User: The target is a bifunctional nuclease family protein from a Deltaproteobacteria bacterium.

Target sequence: MMKRLELVRVRLCQRCGRGRAELRCEDGRALTVPLDPARARELSDARPVDDVRPFADLALAELGAAGLVASEVVLDVAHGHLRALVSLVRGGEPEVVACTAQEGVGLAVRGALRLYATDEALAHAAPRPDEHEGPSGPGGSETLH

Starting minibinder: MFRFLERLKDDPAAQEVLRRLMERYPGNADYFERQFREPGEDGPLFELVFAVLYERLVAERAR

A model of the two together, with the target as the first chain:
Amino acid sequence: MMKRLELVRVRLCQRCGRGRAELRCEDGRALTVPLDPARARELSDARPVDDVRPFADLALAELGAAGLVASEVVLDVAHGHLRALVSLVRGGEPEVVACTAQEGVGLAVRGALRLYATDEALAHAAPRPDEHEGPSGPGGSETLH
Amino acid sequence: MFRFLERLKDDPAAQEVLRRLMERYPGNADYFERQFREPGEDGPLFELVFAVLYERLVAERAR
């Protein structure tokens, strides 16, 4: 059974230099997808680098020019790892191709495609309890004396 | 899984696809060249795009 996902935010981890996409399922469950720094930058509010197109935009344009239209992305688990399955349609004939989870999230976000996860993906990539990196700051900032 | 691009690194049509990509998207040219020369890099989506362009070029030249 597949559940709809939405991107909540993209975070860049200053300690490890990697990013992550924080996704939320329509039923409230959370899913985190690791992102290489370049992919995280493309999905965040960071100012674009001049003349560099986000790879998902470029890919959708080239596939579209060849008559392949991406319609949706499903995150699932294969061989113990998250991956993405991208649905492409050419002349009414559906094709499904596999790519990395980060590539699939990029396509879905940049292309405004429907993004889903299987129950297996939601169980596999659920945030671990210790993903809270220490105190996030003084709690008093929202409370005045 | 087997890297599609490893089989094509010496193929003249594949070199032409790479050249056309780099010409069309000059700001991404370093990325394309790296993905093409170092096929062990992560990039199944690049492989898909490349394969589509390669098939079209081969069909174009067969006419």

Expert: All structures and binding outcomes discussed here are computed predictions, not measurements.

User: Which direction does predicted binding move with N28D+F32W?

Expert: Downward, in the model. In binder helix 3, N28 hydrogen-bonds to the backbone of target R53, and F32 lies against target F55 and L58. D28 instead pairs with target R39, while W32 keeps only F55. The binder shifts, forming new hydrogen bonds elsewhere, but its R24 and Y25 lose their bonds to target E62, which may be the cost.

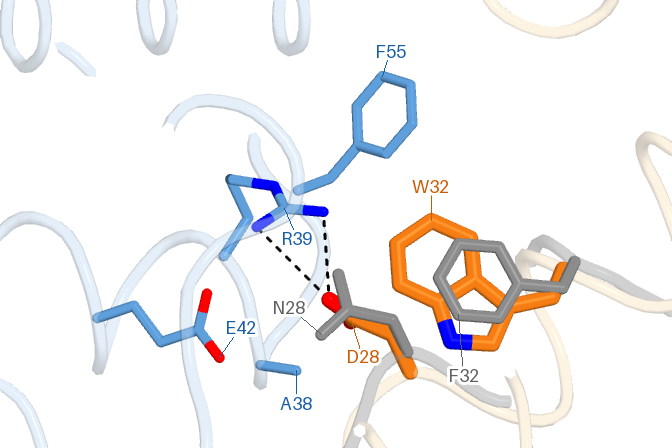
N28D+F32W near target R39, E42 and F55, with the baseline laid onto the mutant's pose, old side chains gray, new ones orange and target residues blue. Dashes in these pictures mark polar contacts in a single prediction; the text counts only contacts that most of the models share.

User: Can you tell me whether R24K+Y25M+F32I+R56H damages the interface?

Expert: Yes, binding likely suffers badly. The binder moves, and target E62 loses both its salt bridge to helix 2 residue 24 and its hydrogen bond to loop residue 25. Methionine offers no hydroxyl to replace tyrosine's, and binder I32 and H56 make no lasting contact. The blame can't be assigned to one mutation.

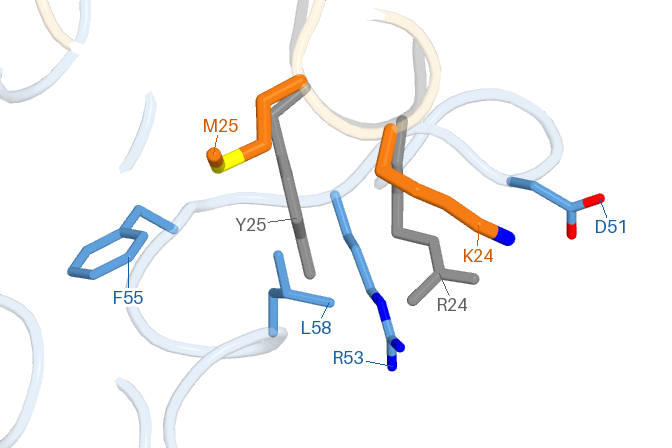
Y25M and R24K near target R53, F55 and L58, with the baseline laid onto the mutant's pose.

User: Give me a call on P44A+L45F+L48Y+R56E: keep, cut, or indifferent?

Expert: Keep; predicted binding improves, and this becomes the baseline. All four lie in binder helix 4. F45 retains leucine's contacts and extends to target L63, V86, V97 and C99. Y48 adds target L88 and a hydrogen bond to E95. A44, with the backbone NH that proline lacks, bonds to target E103, while E56 gives up a bond to target A65's backbone. The aromatic rings plausibly fill this hydrophobic surface better, though no mutation is isolated.

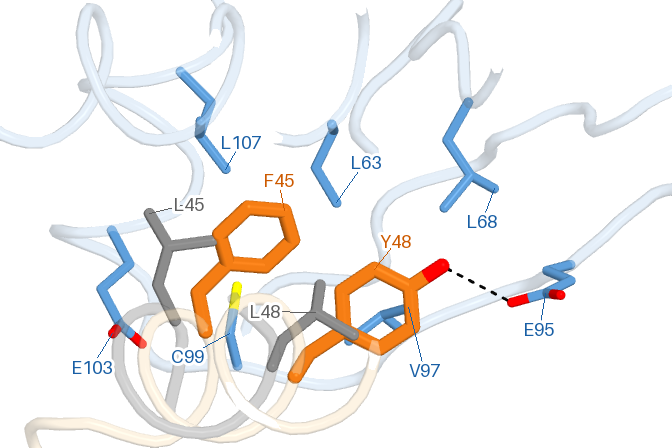
L45F and L48Y among target L63, E95, V97, C99, E103 and L107.

User: I'm worried F2I+Y25M+V52I+L53A might wreck binding. Should I be?

Expert: Yes, binding is predicted to worsen sharply, and the mutant can't be placed reliably. In the baseline, binder Y25 bonds to target E62 and binder V52 nestles against target L63 and L68, while binder F2 and L53 contribute little contact. Losing the tyrosine or crowding position 52 could be responsible.

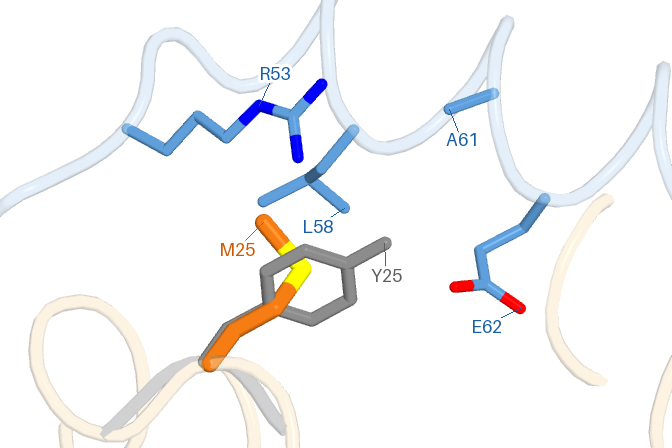
Y25M near target R53, L58 and E62, with the mutant laid onto the baseline's pose.

User: Would the R24E+Y25D+F32T+L53N mutant bind less well than the baseline?

Expert: Yes, it is expected to bind far less well, with no trustworthy binding arrangement. Both binder residues that bond to target E62 become acidic, so repulsion is a reasonable guess. Binder position 32 also loses the ring that touched target L58.

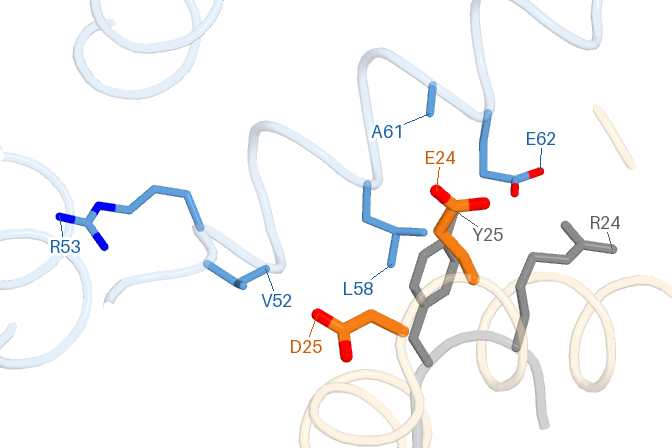
Y25D and R24E near target R53, L58 and E62.

User: How does G27K+N28F look for binding?

Expert: Very poor; predicted binding drops steeply. Binder K27 reaches target V52, which glycine only grazed, and binder F28 spreads over target R53, P54, F55 and L58. But phenylalanine can't reproduce asparagine's hydrogen bond to the R53 backbone, and binder F45 loses target F55. The added bulk apparently doesn't compensate.

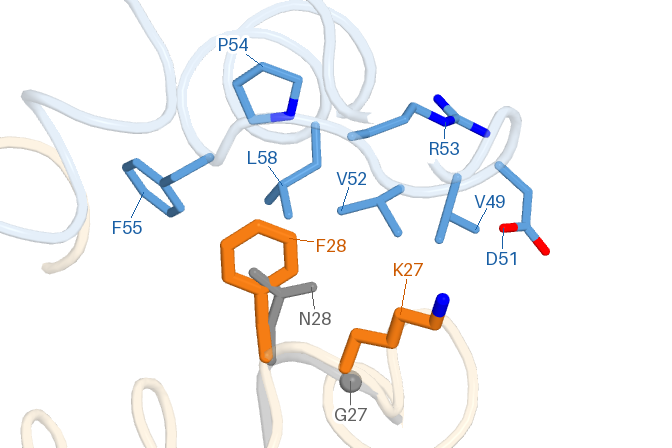
N28F and G27K beside target V52, R53, P54, F55 and L58.

User: Which way does binding go with R24H+Y25V+N28K+F32L?

Expert: Far downward, by prediction. The original residues hold target E62, R53 and L58. In the repositioned mutant, binder H24 just brushes target R53 and the other replacements find no stable partner, so this side of the interface largely disappears.

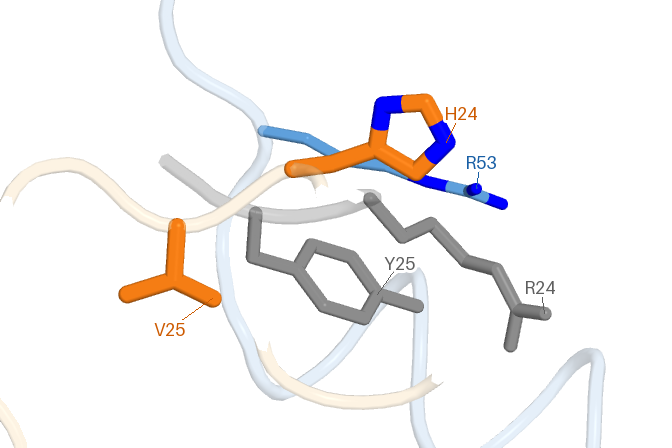
Y25V and R24H near target R53, with the baseline laid onto the mutant's pose.

User: Does N28R+E41A+D42Q+F46Y damage the interface?

Expert: Yes, binding likely suffers greatly. Binder R28 keeps the bond to target R53's backbone and pairs with target E42, but it leaves L58 and approaches the positive R39. Binder loop positions 41 and 42 had little contact to lose. Binder Y46 still touches target F55, though F45 no longer does. Repulsion and disturbed packing may both contribute.

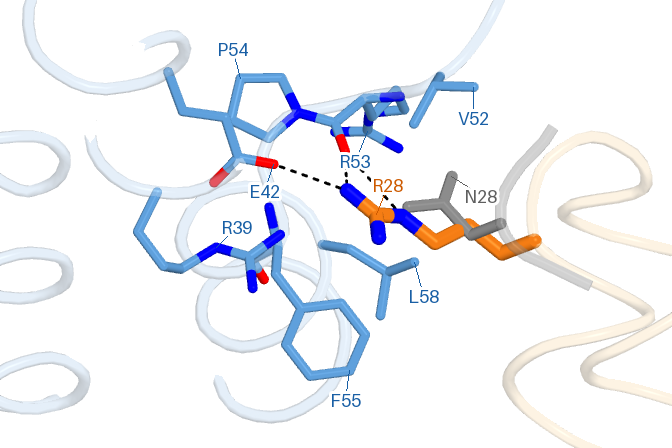
N28R among target R39, E42, V52, R53 and F55.

User: Keep, cut, or indifferent on F2V+F45N?

Expert: Cut; modelled binding worsens. Binder position 2 stays off the target either way. N45 preserves the backbone bond to target E103 and contact with F55, but loses A59, L63, V86, V97, C99 and L107. A small polar side chain probably leaves that pocket underfilled, despite binder D42's new bonds to target R39 and T100.

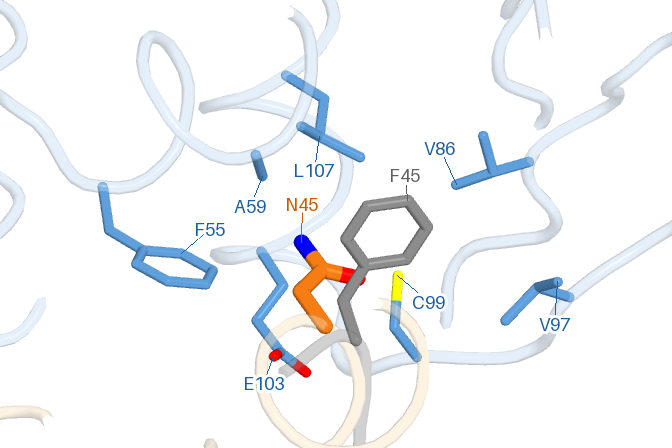
F45N amid target F55, A59, V86, V97, C99 and L107.

User: Should I worry about F2I+N28D+E41P+E56Q?

Expert: Yes, predicted binding falls a long way. Binder D28 only skims target R53 and L58, and aspartate lacks the amide NH2 that could donate to the R53 backbone. Binder Q56 keeps target A66, while I2 and P41 have no stable contact. Both N28D mutants lose that backbone bond, suggesting it matters, although each carries other mutations.

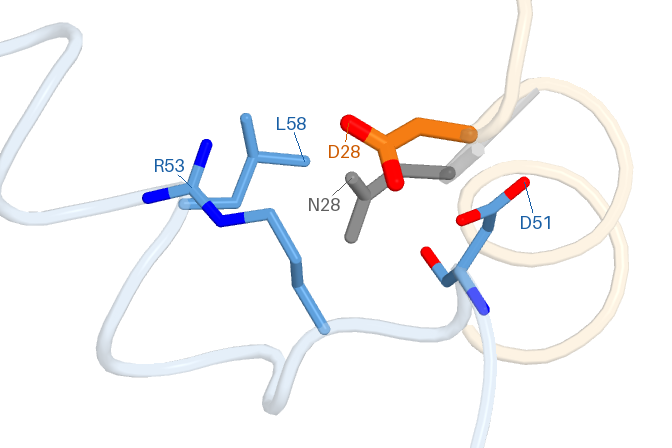
N28D near target D51, R53 and L58, with the baseline laid onto the mutant's pose.

User: Would F2W+L53H bind less well than the baseline?

Expert: Yes, much less well in the prediction. Binder L53, in helix 4, hardly meets target E62, whereas H53 rests against it and forms a hydrogen bond. Binder W2 stays off the target, like F2. The contacts don't explain this decline.

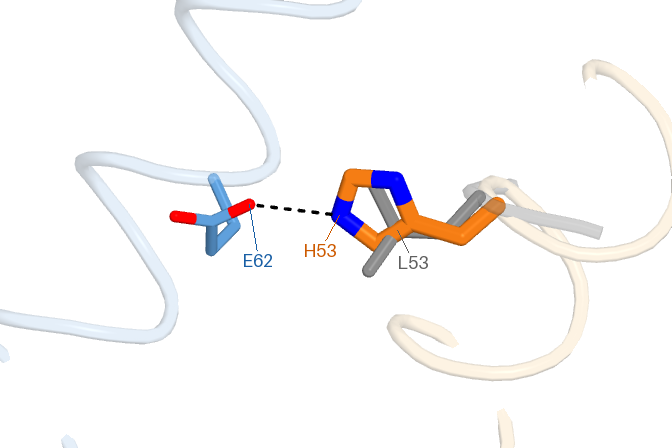
L53H beside target E62.

User: What is the outlook for F2V+F45W+L53Q+E56I?

Expert: Very poor; computed binding deteriorates markedly. Binder W45 occupies the pocket and reaches target L88, but it loses A59, and binder Y48 loses L88. Binder Q53 bonds to target E62, while I56 loosens from A66. Tryptophan may be too large here, though the other mutations could be responsible.

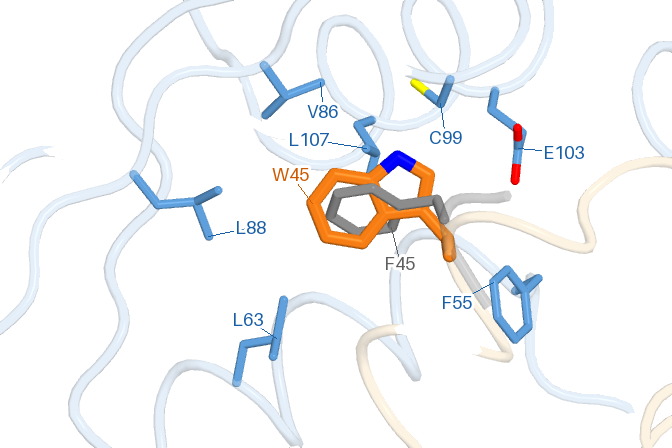
F45W among target F55, L63, V86, L88, C99 and L107.

User: Which direction does binding take with R24I+E56D?

Expert: Steeply downward, as modelled. Binder I24 can't form the salt bridge to target E62, and binder D56 leaves target A66 to put a negative charge near E62. The binder shifts, and its Y25 lets go of E62 too. That glutamate seems to favor a positive neighbor over an acidic one.

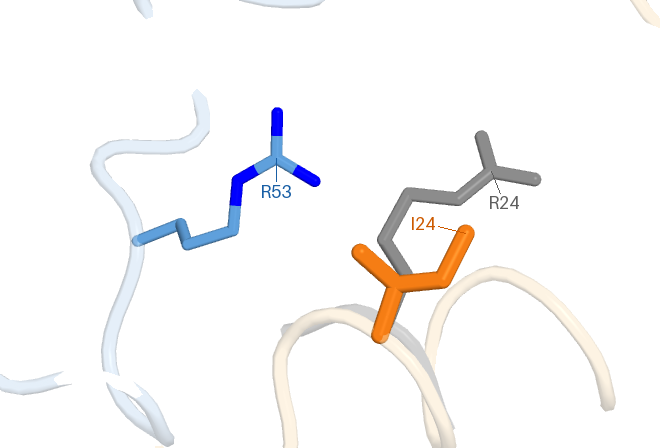
R24I near target R53, with the baseline laid onto the mutant's pose.

User: Would R24N+E41R+Y48F+V52L harm the interface?

Expert: Yes, binding likely suffers severely, and no dependable placement emerges. The mutant removes the charge that pairs with target E62 and the hydroxyl that bonds to target E95, and enlarges the side chain facing target L63 and L68. Any of these could contribute.

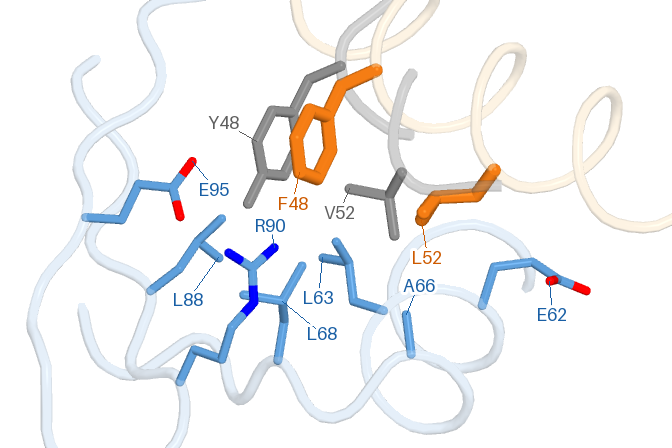
Y48F and V52L near target L63, A66, L68, L88 and E95.

User: What's your call on Y25F+F32L+D42P+Y48F?

Expert: Cut; predicted binding weakens. Binder F25 and F48 keep the tyrosines' hydrophobic contacts, with F48 adding target L68, and binder L32 still meets target L58. Binder position 42 was only marginally involved. The clearest losses are the hydrogen bonds to target E62 and E95, suggesting that one or both hydroxyls help.

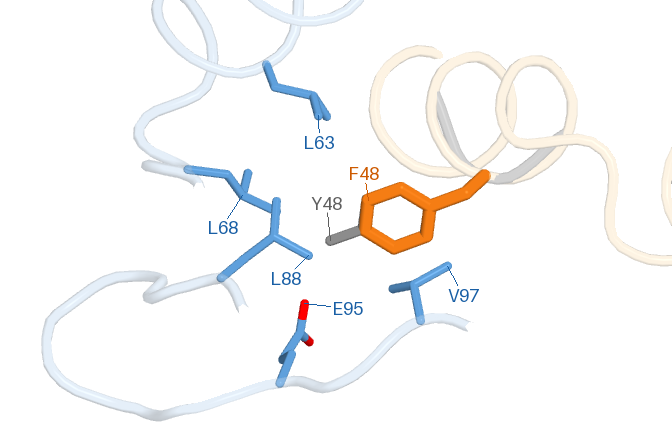
Y48F among target L63, L68, L88, E95 and V97.

User: Could A44G+F45Y+Y48S+E56G wreck binding?

Expert: Yes, it is predicted to worsen drastically. Binder G44 and Y45 lose the backbone bonds to target E103, and Y45 no longer reaches target L63, V86, V97 or C99, perhaps because its hydroxyl is costly to bury. Binder S48 is too short for target L88 and E95, and G56 loses A66. Much of helix 4's grip is gone.

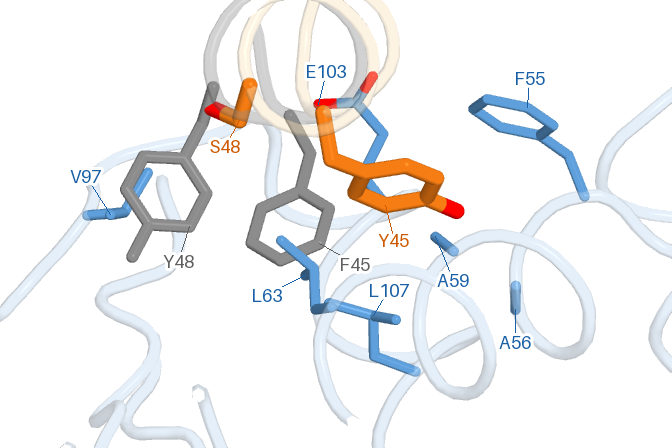
F45Y and Y48S near target F55, A59, L63, V97, E103 and L107.

User: Would the L8V+R24K mutant bind less well than the baseline?

Expert: No, it is predicted to bind better, and it becomes the baseline. Binder K24 preserves arginine's salt bridge to target E62, and binder Y48 now also leans against target E95. Position 8, in binder helix 1, stays off the target. These small changes don't clearly explain the gain or show which mutation provides it. They do suggest that the earlier R24K mutant lost its salt bridge because of the accompanying mutations.

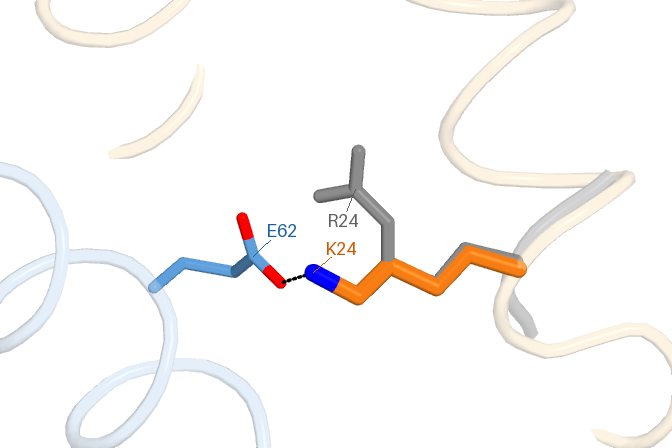
R24K beside target E62.

User: Which design comes out best, and what does this target want?

Expert: The best in these predictions carries L8V+R24K+P44A+L45F+L48Y+R56E, and its interface is modelled with confidence.

Final sequence: MFRFLERVKDDPAAQEVLRRLMEKYPGNADYFERQFREPGEDGAFFEYVFAVLYEELVAERAR

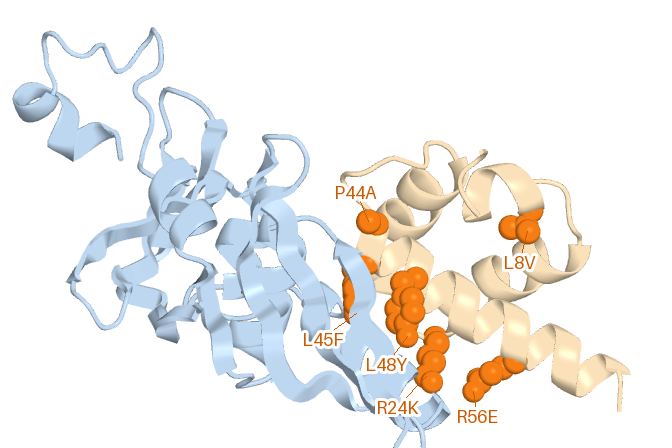
The final complex, with the target pale blue, the binder pale orange and side chains that differ from the start as orange spheres.

The predictions favor a hydrophobic face on binder helix 4. Phenylalanine at 45 fills the pocket lined by target F55, A59, L63, V86, V97, C99 and L107, while tyrosine at 48 covers L63, L88 and V97 and bonds to E95. The backbone at binder A44 and F45 bonds to target E103. Binder Y31, F32, F46, V49 and V52 extend the hydrophobic contact across target F55, L58, A59, L63 and L68.

Alongside that face, the predictions favor lysine or arginine at binder position 24 and tyrosine at 25, both engaging target E62, and asparagine at 28 for the backbone of target R53.

They disfavor mutants with neutral or acidic residues at 24, replacements for Y25 or N28, a more polar or larger side chain at 45, or no tyrosine at 48. Extra hydrogen bonds from binder position 53 to target E62 bring no predicted gain in the mutants that form them. Because the mutations come in groups, each of these preferences is an inference.